# Minibinder design against a molybdopterin synthase sulfur carrier subunit

The target is the molybdopterin synthase sulfur carrier subunit from Planctomycetota.

Target sequence: MNCNRLSYNLSSGIRFTSRYQSAELPMAITIEVPSVLQAQCDGVDEIQLNASTVGDALHQLKSQSPDLYAAVCNEHGHLLTHINLFVNSSMLPKAAVNQHPLTDGDVITLFQIIAGG

Starting binder sequence: PPFDVDPDALLKLAEAAIDSPDIETIIAILLAQLVAAIDANHGDDDDEDIYELYSTRSRLVNLYREYRRRRKKQ

Structure prediction before any mutation:
Amino acid sequence: MNCNRLSYNLSSGIRFTSRYQSAELPMAITIEVPSVLQAQCDGVDEIQLNASTVGDALHQLKSQSPDLYAAVCNEHGHLLTHINLFVNSSMLPKAAVNQHPLTDGDVITLFQIIAGG
Amino acid sequence: PPFDVDPDALLKLAEAAIDSPDIETIIAILLAQLVAAIDANHGDDDDEDIYELYSTRSRLVNLYREYRRRRKKQ
Repeated sequence: MNCNRLSYNLSSGIRFTSRYQSAELPMAITIEVPSVLQAQCDGVDEIQLNASTVGDALHQLKSQSPDLYAAVCNEHGHLLTHINLFVNSSMLPKAAVNQHPLTDGDVITLFQIIAGG
Repeated sequence: PPFDVDPDALLKLAEAAIDSPDIETIIAILLAQLVAAIDANHGDDDDEDIYELYSTRSRLVNLYREYRRRRKKQ
């Protein structure tokens, strides 16, 4: 039985990208918790998660560390105004936080600013 | 401008204070000022000054991570 000659030069060059969207795979990431918020997560200074976006990571915090989540996000899942969020060394605009994709090994850093006025 | 920021001076202040017990608060305040300056510089184009602000922001975050590493050794 000889089924293959040269019939798939065009099809095999693609490999199988048609059904697969890698953006949905969770990534191993770290959340660094500032000292002022550590009381909200039993004193830990970092949390390890597997998440595909920053929004996914924050949603998992709701289950794992609900007190920390309440200190960081409002009831709609958006960052509170006095919380700045960094992925690695770049601050995310608050409107873009929930959909921002994560890459394996990314570090999310939270800062809480005590507003004077 | 609402915030007159010298990014090199901010970074030098933070670096000089890295062993201070207040360094985390200092970095948070400096980052807030830097973010406000970036927002006020809502700028036109690829201004060289804006790139320095972005670079300083990244270096402050890296300095914060150095502080965290030192605290873990204590």

All structures and binding effects here are computed by a model rather than measured.

## Helix 2 beside target S35

The first step makes three substitutions in the starting binder, our initial template: E24K, I27V and K72Y. On helix 2, E24 hydrogen-bonds to the backbone and side chain of target S35, and I27 grazes target F111. On helix 3, K72 forms a salt bridge with target E46. Applied together, the substitutions yield a looser predicted binder, so the template stays. The model cannot place this variant reliably. Losing both polar anchors is a plausible cause, since lysine cannot accept hydrogen bonds as glutamate does and tyrosine has no positive charge.

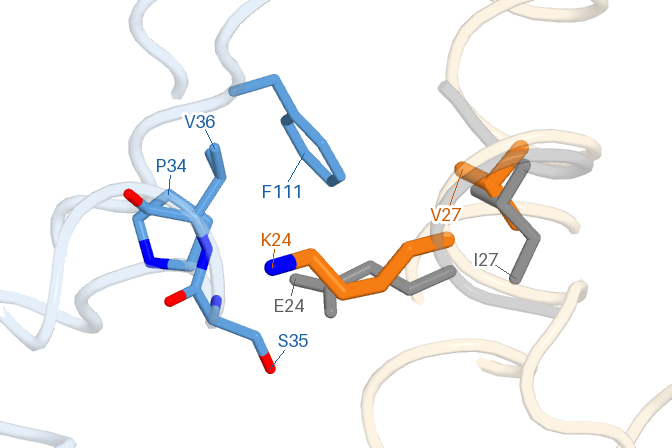
E24K and I27V overlaid on the template's pose, with old side chains gray, new ones orange and target P34, S35, V36 and F111 blue. In every panel, a dashed line is a polar contact in that particular model; the text follows the consensus of the predictions, so the two can differ.

Next come E24L and S58N, changing the partner of target S35 and a helix 3 serine that hydrogen-bonds to the backbone of target S89. This binder is a weaker predicted hit than the template and is dropped. Again no dependable binding mode emerges. Leucine's side chain cannot hydrogen-bond, which suggests a need for an acceptor at position 24, though S58N may contribute.

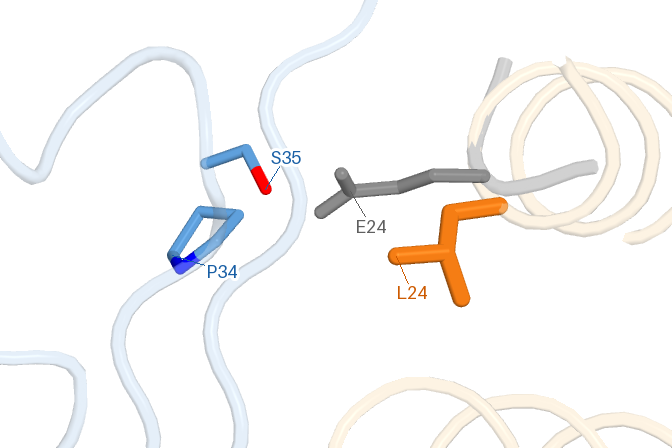
E24L overlaid on the template's pose, beside target P34 and S35.

## Helix 3 across the target's strands

S58A and R65H both lie on helix 3. S58 bonds to the backbone of target S89, while R65 salt-bridges target E32, lies against N88 and V107, and hydrogen-bonds to T109 and the N88 backbone. The binder with both is predicted to outbind the template and replaces it.

H65 hydrogen-bonds to target E32 and T109 and rests on N88, while A58 only brushes target S89. Elsewhere, binder I27 settles onto target F111, and binder N62 loses its hydrogen bond to target S89. A compact histidine may satisfy this polar site with less flexibility to give up than arginine, but either substitution could be responsible.

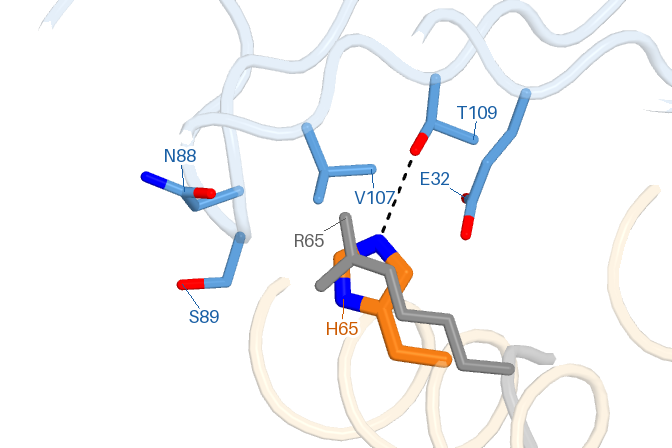
R65H among target E32, N88, S89, V107 and T109.

The following step pairs R57M with Y67W, again on helix 3. R57 lies against target F86 and M91, and Y67 has no lasting target contact. Predicted binding goes up, and both join the template. M57 touches the same two residues, and W67 stays off the target. Methionine plausibly suits this greasy patch because it packs without bringing a charge along, though an indirect effect of W67 is possible.

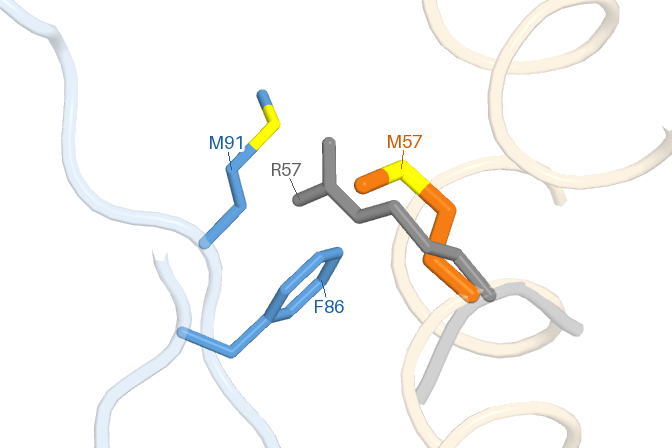
R57M next to target F86 and M91.

Now take E24T, V61M and Y64L. E24 touches target P34 as well as bonding to S35. On helix 3, V61 sits on target F86 and S89, and Y64 on target T109 and F111. The modelled interface is likely far worse than the template's, so none is kept.

T24 loses hold of the target and L64 retains only target F111, while M61 extends to target T109 and F111. Binder A28 gains contact with F111 too, but binder V35 leaves target M91, H65 loses its bond to target E32, and R68 stops packing against target D45. The shorter residues may give up useful reach while methionine crowds the center.

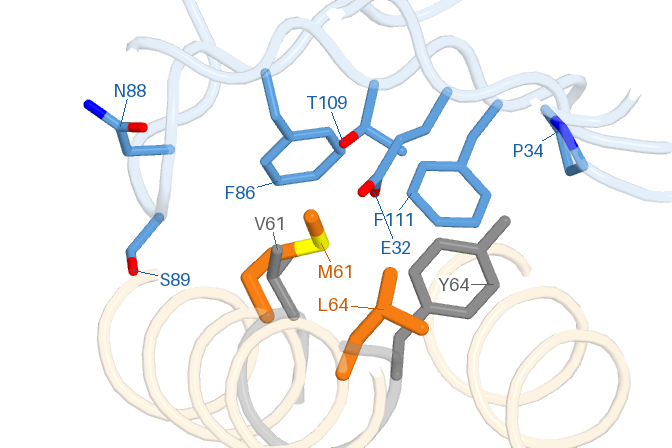
V61M and Y64L with target E32, P34, F86, N88, S89, T109 and F111.

I27L and H65K alter the isoleucine on target F111 and the histidine linking target E32, T109 and N88. For this variant, we'd expect binding to be much weaker than the template's, and it is set aside. K65 salt-bridges target E32 and bonds to T109 but no longer rests on N88. L27 just skims target F111, and the packing of binder V35 on target M91 and binder R68 on target D45 disappears. Histidine's shape may matter more here than a positive charge.

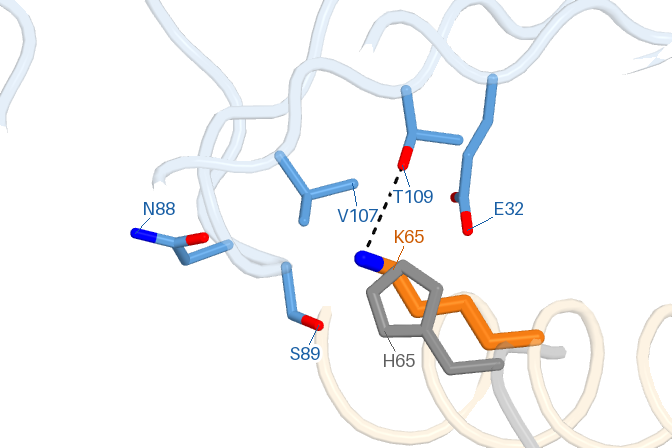
H65K among target E32, N88, S89, V107 and T109.

Another step combines A28G, V61I and R68G. A28, on helix 2, lightly touches target F111, Q112 and I113, and V61 sits on target F86 and S89. R68 salt-bridges target E32 and D45 and hydrogen-bonds to the backbones of V33 and D45. These substitutions yield a far looser predicted binder and are discarded. G28 makes only glancing contacts, I61 adds target F111, and G68 holds nothing. Losing the arginine network is the likeliest cause, although two new glycines could also destabilize the helices.

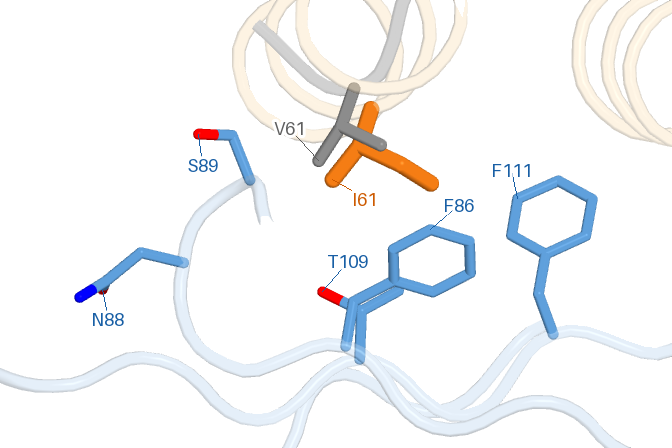
V61I with target F86, N88, S89, T109 and F111.

## The surface around target F111 and M91

M57Y and Y64M change the methionine on target F86 and M91 and the tyrosine on target T109 and F111. This binder is a much weaker predicted hit, and the template stands. Its placement is too uncertain for contacts to explain why. Position 64 may need a broad ring against target F111, or a rigid tyrosine may fit poorly at position 57.

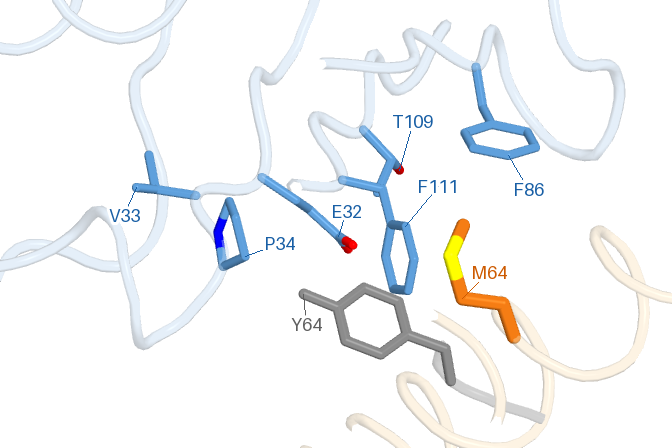
Y64M with target E32, V33, P34, F86, T109 and F111.

Next are A28L, H65M and R71V. A28 grazes target F111, Q112 and I113, H65 bonds to target E32 and T109, and R71 on helix 3 salt-bridges target D45. The binder with all three is predicted to underperform the template by a wide margin and is dropped.

M65 lies against target N88 and V107 without hydrogen bonds, and V71 loses the salt bridge. Binder L28, V35 and Y54 gain packing on target F111, I113 and M91 respectively, while binder E24 and I27 lose some of theirs. The added hydrophobic contact apparently cannot repay the lost polar bonds.

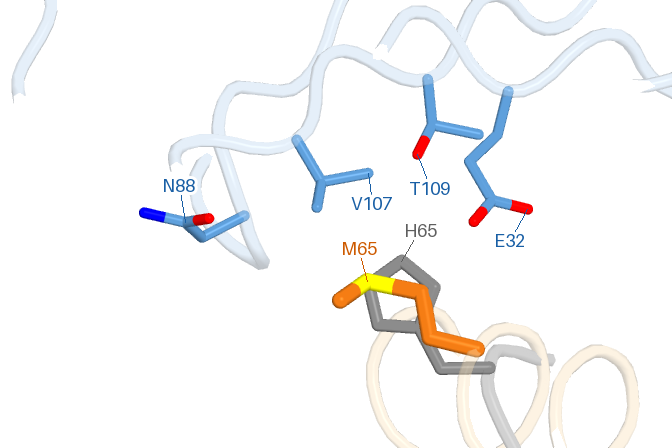
H65M with target E32, N88, V107 and T109.

E24T returns alongside Y64R, replacing the glutamate at target P34 and S35 and the ring on target T109 and F111. Computed binding falls sharply, leaving the template unchanged. The model settles on no trustworthy pose. Leucine, methionine and arginine at position 64 have each appeared in a much poorer variant, which suggests an aromatic preference, though none comes alone and threonine may also be too short at position 24.

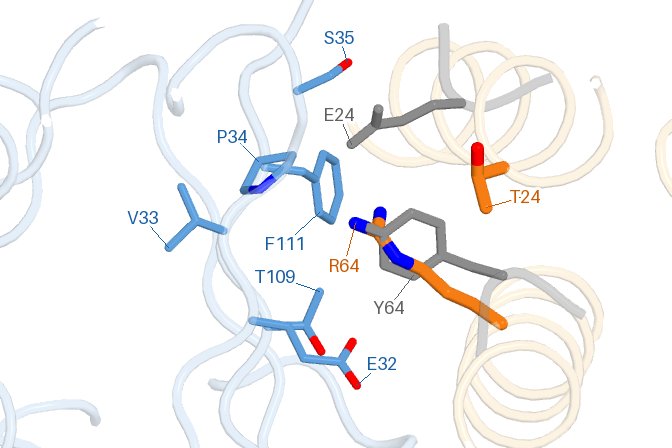
Y64R and E24T with target E32, V33, P34, S35, T109 and F111.

Consider A28V, V35I and N62E. On helix 2, A28 brushes target F111, Q112 and I113, and V35 rests on target M91. On helix 3, N62 once more hydrogen-bonds to target S89 in the current template. The modelled interface is likely better than the template's, and all three carry forward.

V28 packs against target F111, and I35 spans target N84, M91 and I113. E62 only skims target S89, and binder E24, I27 and L31 lose packing on target P34, F111 and F86 respectively. Slightly larger hydrophobic residues probably fill spare room along helix 2, though their individual shares are unknown.

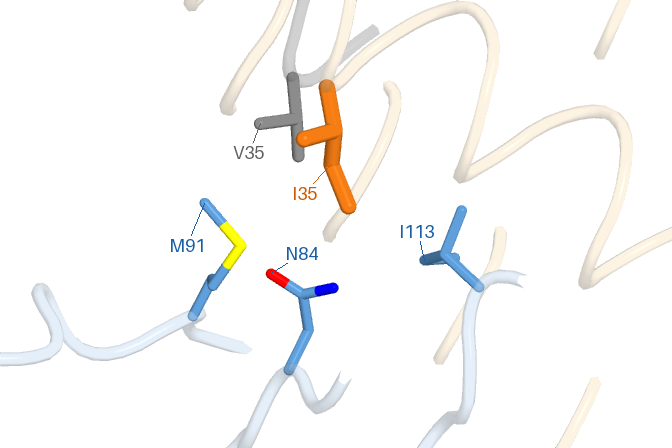
V35I beside target N84, M91 and I113.

## The periphery and the target's acidic edge

L11I, A36G and L53F fall on helices 1, 2 and 3, at positions without persistent target contact. We'd expect this variant to bind on par with the template, which is retained. The new residues do not engage the target either, probably explaining the tolerance.

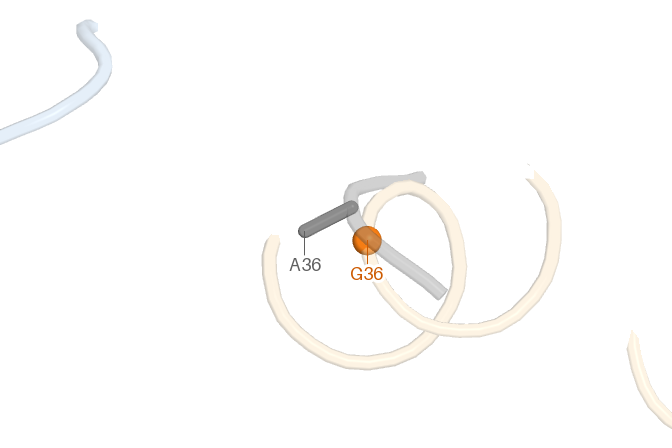
A36G, with no target residue near enough to draw.

R68H and K72R sit toward the end of helix 3. R68 pairs with target E32 and D45 and bonds to the V33 and D45 backbones, while K72 pairs with target E46. Applied to this binder, they yield looser predicted binding and are not kept. H68 touches target E32 and D45 and hydrogen-bonds to E46, and R72 salt-bridges target D45 and E46. Those bridges apparently cannot replace the charge pairing and backbone bonds of R68, which a short, mostly neutral histidine does not reproduce.

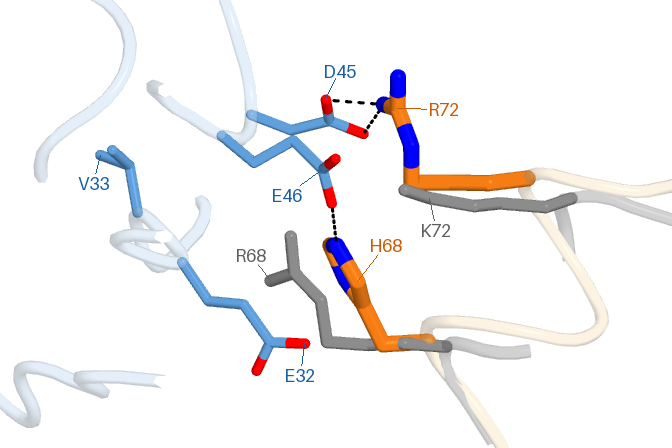
R68H and K72R with target E32, V33, D45 and E46.

I23F and A40R change two helix 2 residues that have no regular partner on the target. This binder is a stronger predicted hit and becomes the template. Neither new side chain holds the target, although binder I27 regains its packing on target F111. A subtle shift of the helix is conceivable, but direct contacts do not explain the gain.

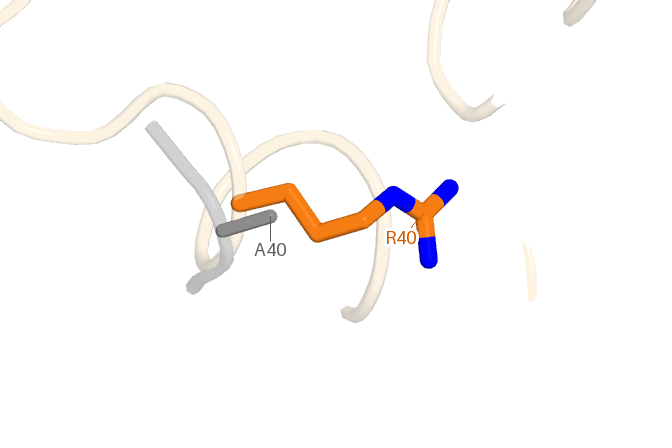
A40R, with no target residue within drawing range.

## Helix 2 along the target's C-terminal stretch

A32G and D39E also lie on helix 2, where A32 grazes target I113 and D39 makes no stable contact. The binder with both is predicted to match the template, so neither is adopted. G32 still grazes target I113 and E39 stays free, suggesting that the alanine methyl adds little.

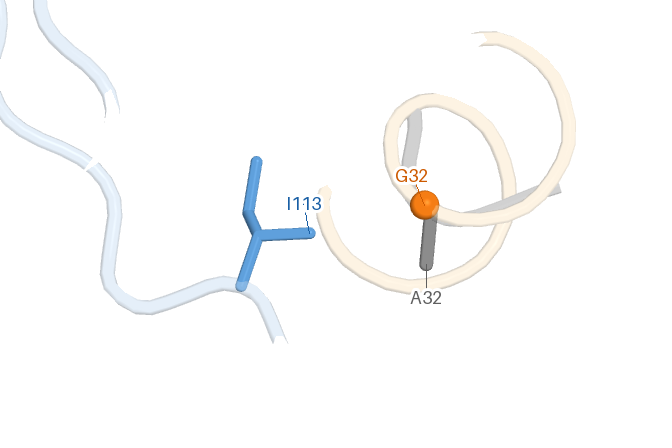
A32G beside target I113.

D39E is then paired with P2L, in the binder's N-terminal loop. Neither original residue stays in touch with the target. Predicted binding stays put, and so does the template. L2 remains unengaged and E39 only brushes target A115, which offers no side-chain charge to pair with.

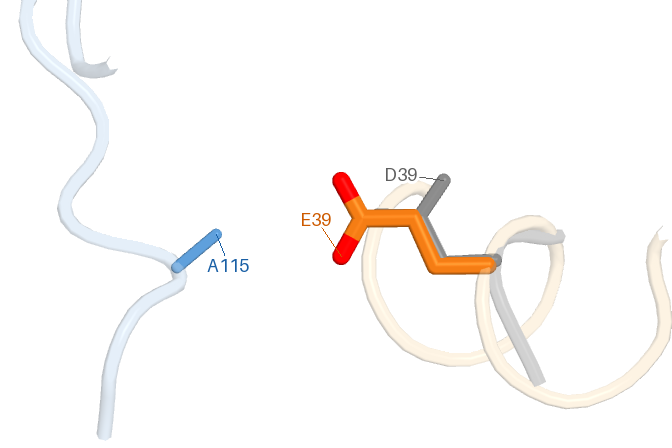
D39E near target A115.

I27L and A36G revisit the isoleucine on target F111 and an alanine without a target partner. The modelled interface is likely about equal to the template's, and the template is kept. L27 packs against target F111, while G36 stays clear. Leucine thus seems acceptable here, pointing toward H65K as the trouble in the earlier pairing, although the template has changed since.

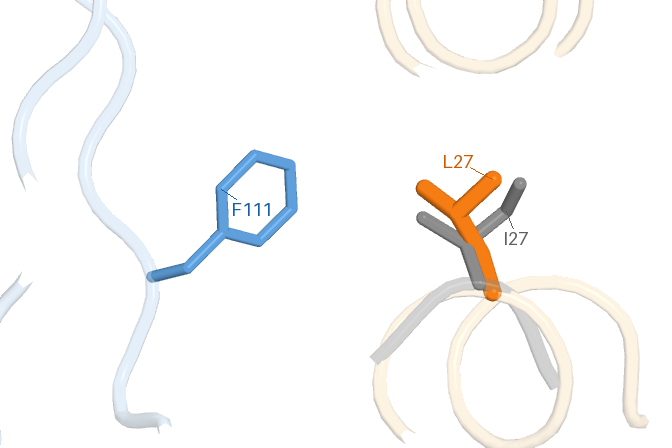
I27L beside target F111.

L30A and A32G trim two helix 2 side chains: L30 has no consistent target contact, and A32 lightly touches target I113. For this variant, we'd expect binding on par with the template's, and it is not adopted. A30 stays off the target, G32 skims target I113 and A115, and binder L31 picks up target F86. Neither trimmed side chain appears essential.

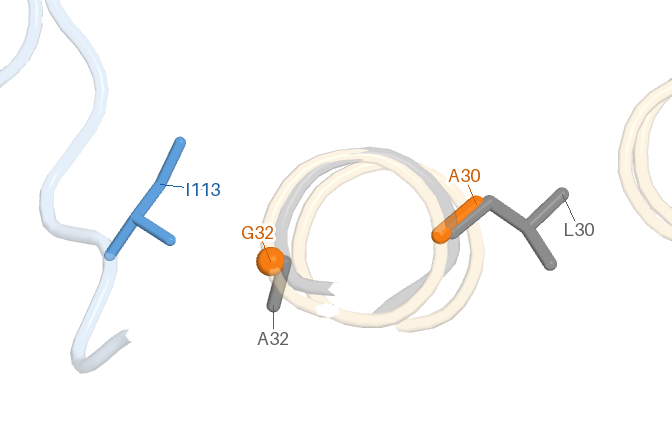
A32G and L30A with target I113.

## What the target asks of a binder

The best design overall is the template that emerges from I23F and A40R. It also carries A28V, V35I, R57M, S58A, N62E, R65H and Y67W. It is predicted to bind far better than the starting binder, and its interface is modelled with confidence.

Final sequence: PPFDVDPDALLKLAEAAIDSPDFETIIVILLAQLIAAIDRNHGDDDDEDIYELYSTMARLVELYHEWRRRRKKQ

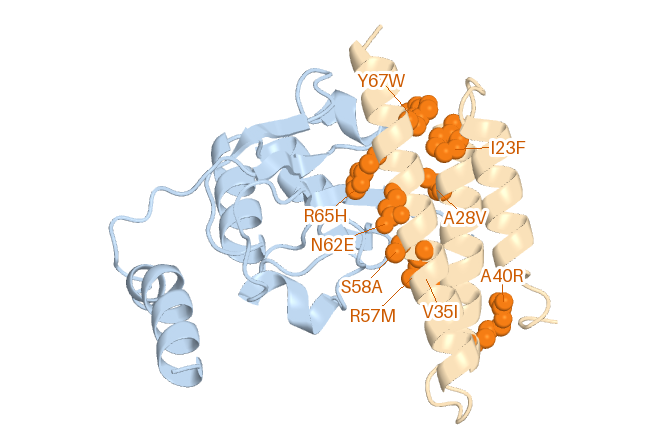
The final complex, with the target pale blue, the binder pale orange and side chains that differ from the start as orange spheres.

The predictions favor a hydrophobic center made mostly of medium-sized side chains. Binder I27, L31 and I35 on helix 2 cover target F111, I113 and M91. On helix 3, M57 meets target M91, small A58 and V61 fit the surface at target S89 and F86, and aromatic Y64 covers target T109 and F111.

Around that center, they favor specific polar partners: an acceptor such as E24 for target S35, H65 bridging target E32 and T109, R68 for target E32, D45 and the nearby backbone, and positively charged K72 by target E46.

They disfavor replacing binder E24, Y64 or R68, or exchanging H65 for lysine or methionine, while the changes tried at binder positions 2, 11, 30, 32, 36, 39 and 53 make little difference. Because substitutions always come in groups, these preferences are inferences. Taken together, they favor modest gains in packing that leave the polar anchors intact.